# Nanobody swaps against a DUF2488 family protein

Target, a DUF2488 family protein from *Aphanocapsa feldmannii*: MGIYHFVAASERFLCEEEPLEELLRERTRNYAEHDKAIDFWLVRQPAFLESGAIGPEVDSVPRPAAALISTDRKFITFMKLRLEFVLRGCFEAPSDTIADALASIGN

Starting nanobody, numbered sequentially like the target: QVQLQESGGGLVQAGGSLRLSCAASGSIASLYRNGWYRQAPGKQRELVAVINSSETGSADSVKGRFTISRDNAKNTVYLQMDSLRPEDTAVYYCNARKRSRGGERYWGQGTQVTVSS

Computed backbone of the complex, before any changes:
């Protein structure tokens, strides 16, 4: 059981319009260099947003949505400040409402 | 309009420290978020630190070494740079944004930081 932090926005915004690809690739490289397990994920159409556990503010996120999820709160804070107009939050998983933090409904 | 003026750059040996300043003037009442970016030769400009009313954040490459802060009375944002490495060599730009989606971004002219080995 763990606490996951996230930023969420439309899939188009997070996956196509923002130049996050290089940032995430460099973070992955740095983790590998230091033998650190990945603790961040970009998930398209994340199931947790539809769980009811986050609250009504999820309705403001256009669908199809995406989320950048991490157990590192400071990384998510940095990304919220960088991206600005995204939904920020957190959730516990696994739980009765969220079985898998990283599940996608887009298959 | 908003003007941003950086200062504090220079040449420093690896392991040393510098403190960059960014003074804001003009119609600054609606500014709410400040950032420091850097651009090394041949690379894209990257965000290294950011601050809003109560939160700060920093990029992985500088985490634990760089600290952003703001003095609202002086309308000045700082970047404290410790444990400098040659790879920190870049032009550092301060940035400010107005409060609103799509709000205007303002840039300083940049200040050179060179870290010698």
């Amino acid at each position: 059981m763990g606490i996951y932090h996230f930023v969420a926005a439309s899939e188009r915004f997070l996956c196509e319009e923002e130049p996050l690809e290089e940032l995430l690739r460099e973070r992955t490289r740095n983790y590998a260099e230091h033998d650190k397990a990945i603790d961040f994920w970009l998930v398209r159409q994340p199931a947790f947003l539809e769980s009811g556990a986050i609250g009504p503010e999820v309705d403001s996120v256009p669908r199809p949505a995406a989320a950048l999820i991490s157990t590192d709160r400071k990384f998510i804070t940095f990304m919220k400040l960088r991206l600005e107009f995204v939904l920020r939050g957190c959730f516990e998983a696994p739980s009765d409402t969220i079985a898998d933090a990283l599940a996608s409904i887009g298959n | 309009q908003v003007q941003l003026q950086e200062s504090g750059g220079g040449l420093v040996q690896a392991g040393g420290s510098l403190r960059l300043s960014c003074a804001a003037s003009g119609s600054i009442a609606s500014l709410y978020r400040n950032g420091w970016y850097r651009q090394a030769p041949g690379k894209q400009r990257e965000l290294v630190a950011v601050i809003n009313s109560s939160e700060t954040g920093s990029a992985d490459s500088v985490k634990g070494r760089f600290t952003i802060s703001r003095d609202n009375a002086k309308n000045t944002v700082y970047l404290q740079m410790d444990s400098l490495r040659p790879e920190d060599t870049a032009v550092y730009y301060c940035n400010a944004r107005k409060r609103s989606r799509g709000g205007e971004r303002y840039w300083g002219q940049g200040t050179q930081v060179t870290v010698s080995s």

All structures and outcomes here come from prediction, and none has been measured in an assay.

## Round 1: Y32R

The binder's Tyr32, in CDR1, only grazes the target's Glu84. With arginine there, predicted binding is stronger, and the variant becomes the parent.

Arg32 forms a salt bridge with Glu84 and rests against the target's Phe85. Its positive charge and long stem probably suit this acidic and aromatic loop, outweighing the loss of the hydrogen bond from the binder's Arg33 to the backbone of the target's Arg82.

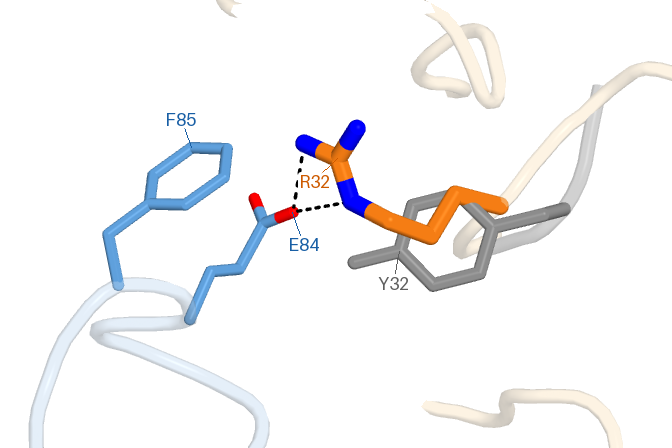
Y32R beside target Glu84 and Phe85, with the old side chain gray, the new one orange and target residues blue. In every panel, a dashed line is a polar contact in that particular model; the text counts only contacts that most of the models share.

## Round 2: R32I

Isoleucine replaces the arginine that meets the target's Glu84 and Phe85. Predicted affinity falls, so Arg32 stays. Ile32 makes only marginal contact with Glu84, and, being short and uncharged, likely lacks what made arginine useful.

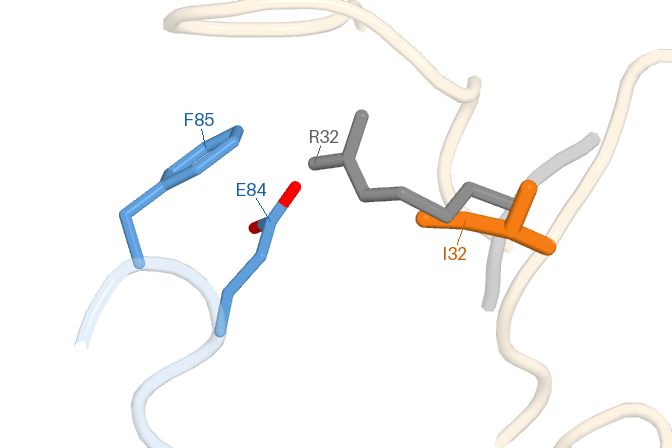
R32I beside target Glu84 and Phe85.

## Round 3: V50Y and N52F

In CDR2, Val50 lies against the target's helical Phe78 and Leu81, and Asn52 against Leu81. The calculation strongly disfavors making both aromatic, and the parent stands. No reliable complex emerges. The rings may crowd the helix, though neither swap is tested alone.

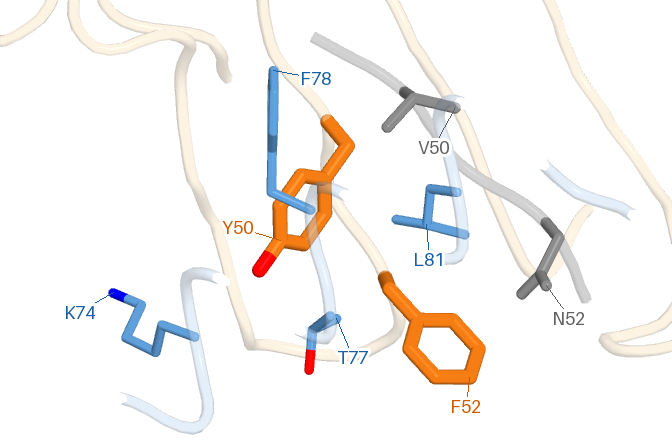
V50Y and N52F with target Lys74, Thr77, Phe78 and Leu81.

## Round 4: R32L and R33S

Both CDR1 arginines form salt bridges with the target's Glu84, and Arg33 also hydrogen-bonds to the backbone of target Leu81. Predicted binding is far weaker, so both swaps are dropped. The model finds no convincing placement, plausibly because neither leucine nor serine supplies the charge or reach.

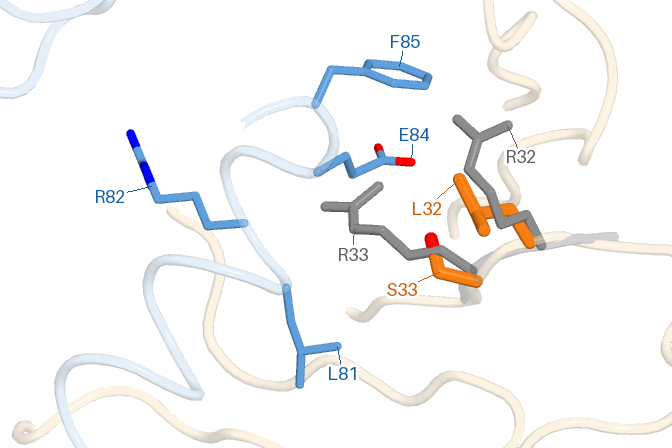
R32L and R33S laid onto the parent's pose, near target Leu81, Arg82, Glu84 and Phe85.

## Round 5: R32G and R97I

Like Arg32, Arg97 in CDR3 pairs with the target's Glu84. Replacing both makes predicted affinity fall sharply, and the parent is kept. The binding geometry becomes uncertain. Losing positive charge around Glu84 is a likely cause, but each swap's share is unknown.

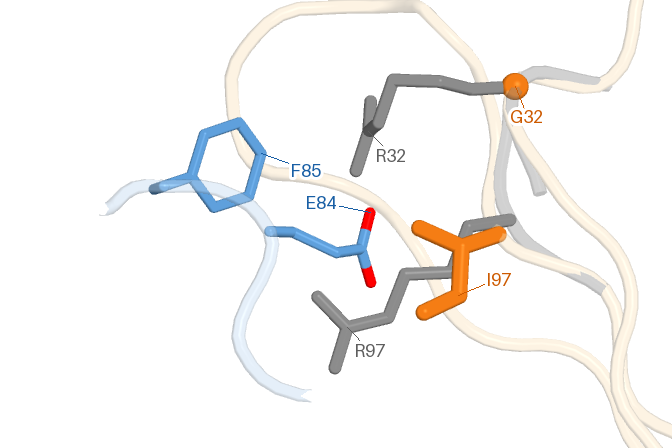
R32G and R97I laid onto the parent's pose, near target Glu84 and Phe85.

## Round 6: R97K

Lysine takes over from the Arg97 that leans on the target's Glu84 and bridges to it. Predicted binding is essentially unchanged, and the parent keeps arginine.

Lys97 preserves both interactions, while the binder's Arg33 regains its bond to the backbone of target Arg82. Either long, positive side chain seems to serve.

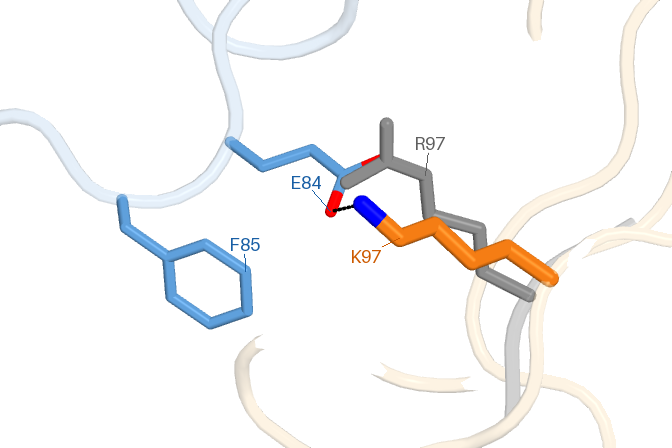
R97K beside target Glu84 and Phe85.

## Round 7: E55P and S58A

In CDR2, Glu55 touches the target's Thr77 and forms a salt bridge with its strand residue Arg88, while Ser58 skims Phe78. The pair is heavily disfavored by the calculation and discarded. No dependable pose results. Proline removes the charge and may distort the loop, although alanine could also contribute.

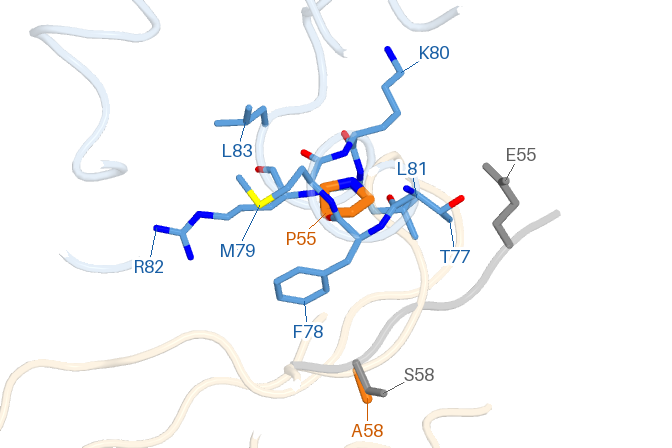
E55P and S58A laid onto the parent's pose, along target Thr77 through Leu83.

## Round 8: G57V and R97Y

Gly57 in CDR2 sits just within reach of the target's Phe78 and Leu81, and Arg97 pairs with Glu84. Predicted affinity falls steeply, leaving the parent in place. The complex is too uncertain to interpret. Tyrosine cannot make the salt bridge and valine may strain a glycine site, so either could be responsible.

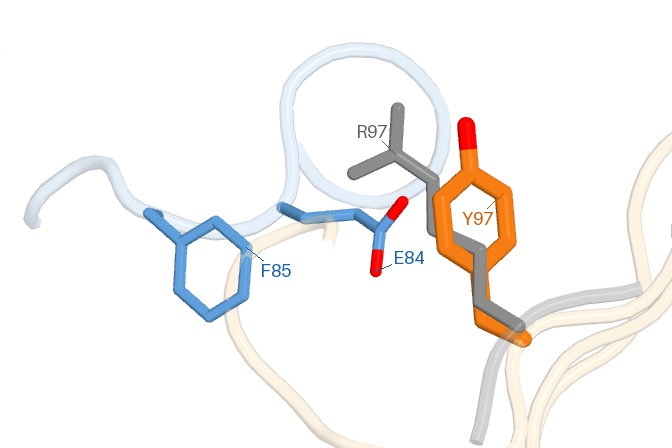
R97Y laid onto the parent's pose, near target Glu84 and Phe85.

## Round 9: R32G and A59I

Arg32 engages the target's Glu84 and Phe85, and Ala59 in CDR2 nestles against Phe78. With glycine and isoleucine, predicted binding is much weaker, and neither is carried forward. No trustworthy arrangement appears. Losing Arg32 was costly in round 2, so this round cannot show whether Ile59 is too bulky.

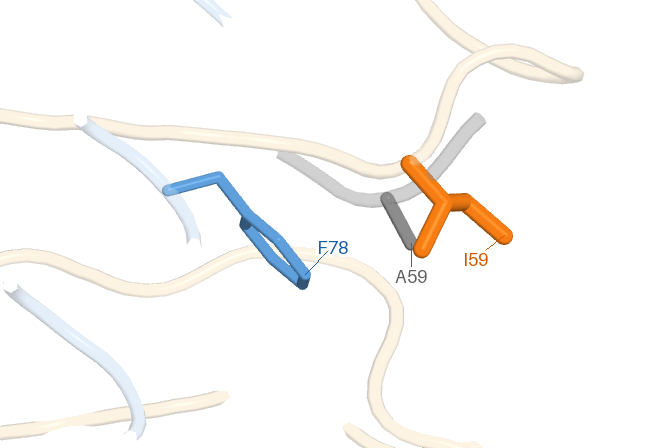
A59I beside target Phe78.

## Round 10: T56S and G103D

Thr56 in CDR2 lightly brushes the target's Thr77 and Leu81, while Gly103 in CDR3 has no lasting target contact. The calculation favors this pair, which joins Arg32 in the new parent.

Ser56 stays just as peripheral, and Asp103 finds no steady partner. The binder's Arg33 recovers its bond to the backbone of target Arg82 but loses its salt bridge with Glu84. These shifts do not clearly explain the gain, and neither swap can be credited alone.

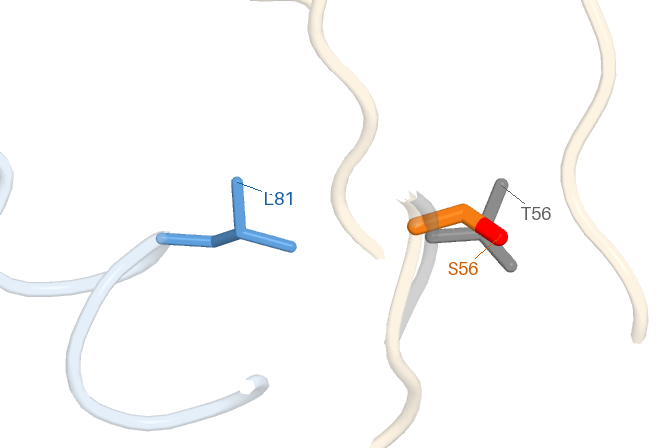
T56S beside target Leu81.

## Round 11: S58Y

Ser58 sits at the fringe of the target's Phe78. Tyrosine leaves predicted affinity about level, so serine stays. The ring gets no real purchase on Phe78, suggesting that extra bulk adds little here. Elsewhere, the binder's Arg101 loses contact with target Phe85.

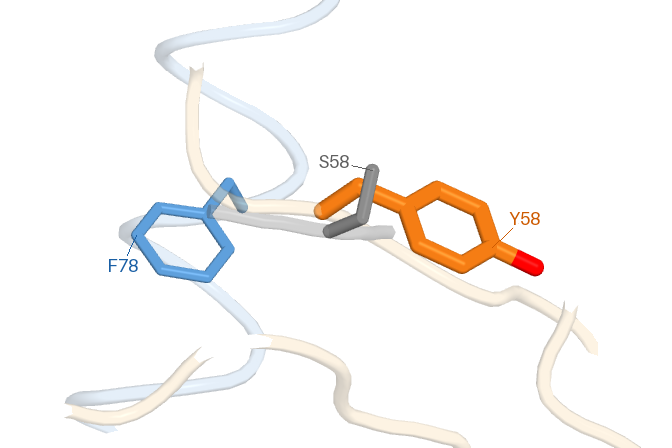
S58Y beside target Phe78.

## Round 12: R33L and S100V

Arg33 hydrogen-bonds to the target backbone at Leu81 and Arg82 and lies against Glu84, while Ser100 in CDR3 touches Phe85. Predicted binding weakens drastically, and the parent holds. The model cannot settle on a pose. Leucine's side chain donates no hydrogen bonds, a plausible cause that this pair alone cannot establish.

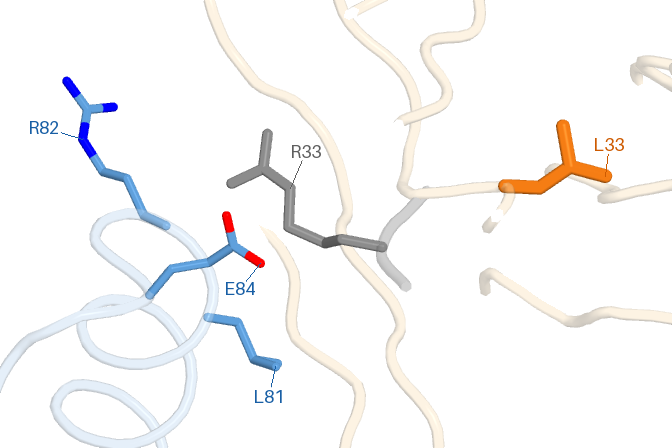
R33L laid onto the parent's pose, near target Leu81, Arg82 and Glu84.

## Round 13: R33Y and R101F

Arg33 holds the target backbone, and Arg101 in CDR3 rests on the target's Phe85. The calculation disfavors the two aromatic replacements by a wide margin, so both arginines remain. No credible complex forms. Tyrosine probably cannot reproduce arginine's hydrogen bonding, and the effect of Phe101 is unresolved.

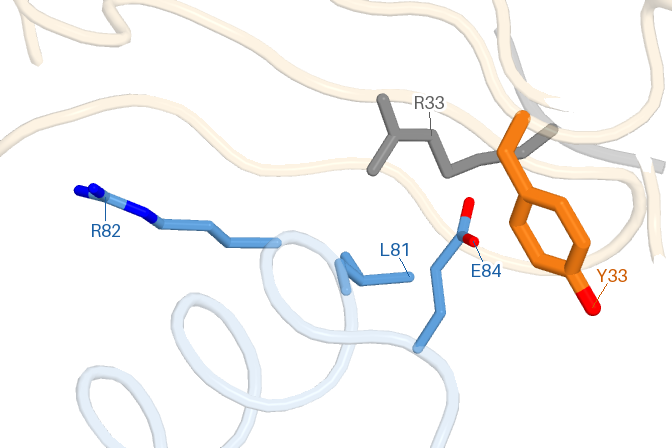
R33Y near target Leu81, Arg82 and Glu84.

## Round 14: S100V

Ser100, which touches the target's Phe85, now changes alone. Predicted binding hardly moves, and the parent is retained.

Val100 makes no stable target contact, and the binder's Arg101 also leaves Phe85, so these contacts appear dispensable. This points to R33L as the main problem in round 12.

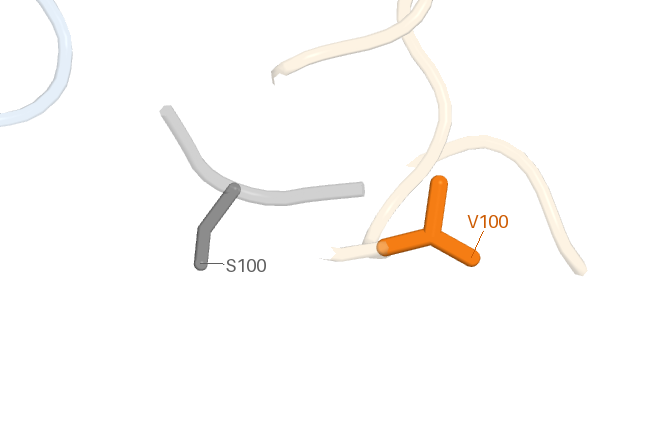
S100V, with the parent laid onto the new pose and no target residue close enough to draw.

## Round 15: R33E and A59I

Arg33 binds the target backbone beside Glu84, and Ala59 meets the target's Phe78. A large fall in predicted affinity rules the pair out. The placement is again unreliable. Glutamate would likely be repelled by Glu84 and the backbone carbonyls, while Ile59's role remains unknown.

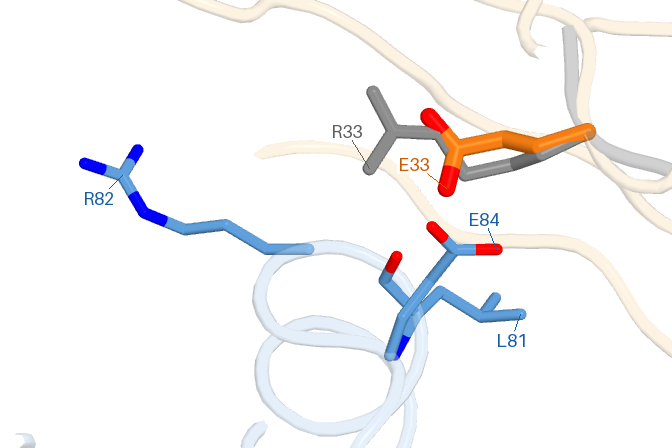
R33E laid onto the parent's pose, near target Leu81, Arg82 and Glu84.

## Round 16: R105E

Arg105 in CDR3 has no persistent contact with the target. Reversing its charge makes predicted binding stronger, and Glu105 enters the parent.

Glu105 has no steady target partner either, so contacts do not explain the result. A change in loop shape or overall charge is possible.

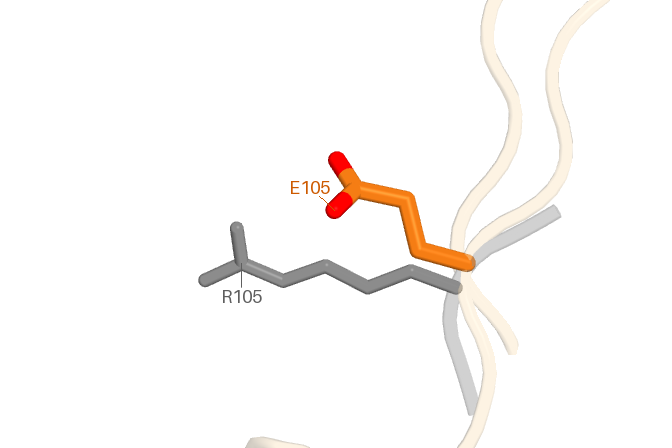
R105E, with no target residue close enough to draw.

## Round 17: R33F

Arg33, bonded to the backbone of the target's Leu81 and Arg82, becomes phenylalanine. This swap is strongly disfavored by the calculation, and the parent is unchanged.

No believable pose survives. With the position isolated, the likely reason is that arginine's long, charged hydrogen-bond donor anchors the complex, which fits every replacement tried here.

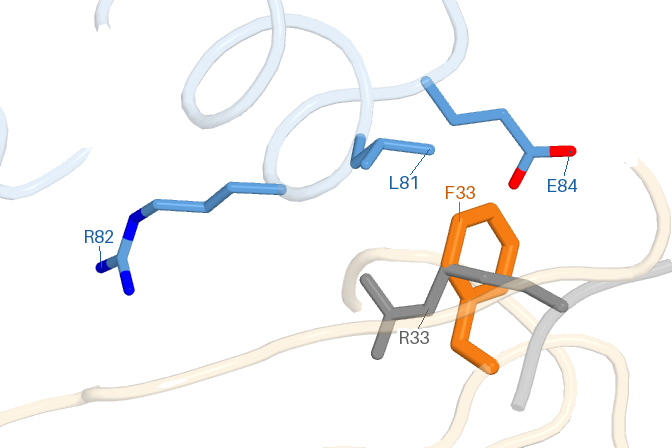
R33F near target Leu81, Arg82 and Glu84.

## The resulting design

The best design is the round 16 variant, carrying Y32R, T56S, G103D and R105E. Its predicted binding is far stronger than the starting nanobody's, though confidence in the modelled interface is only moderate.

Final sequence: QVQLQESGGGLVQAGGSLRLSCAASGSIASLRRNGWYRQAPGKQRELVAVINSSESGSADSVKGRFTISRDNAKNTVYLQMDSLRPEDTAVYYCNARKRSRGDEEYWGQGTQVTVSS

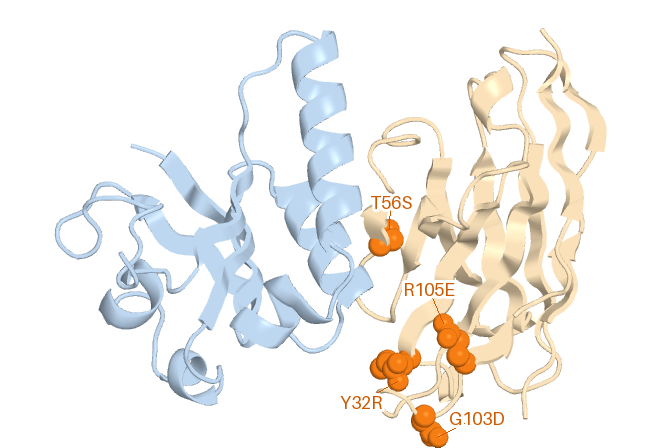
The final complex, with the target pale blue, the binder pale orange and side chains that differ from the start as orange spheres.

## What this target wants

The predictions favor long, positive side chains around the target's Glu84: arginine at binder position 32, and arginine or lysine at 97. The clearest requirement is binder Arg33, which hydrogen-bonds to the backbone of target Leu81 and Arg82.

The target's Phe78 and Leu81 form a hydrophobic patch covered by the binder's Leu47, Val50, Asn52 and Ala59. Modest side chains seem to suit it, although larger ones at 50, 52 and 59 are tested only in pairs. Binder Glu55, Asp60 and Lys63 form salt bridges with target Arg88, Arg27 and Asp72, respectively, but none is tested alone.

The calculations argue against replacing Arg33, removing positive charge near Glu84, pairing aromatics at 50 and 52, or combining Pro55 with Ala58. They tolerate Tyr58 or Val100 without gain, and favor Glu105 and the Ser56 and Asp103 pair for reasons the contacts leave open.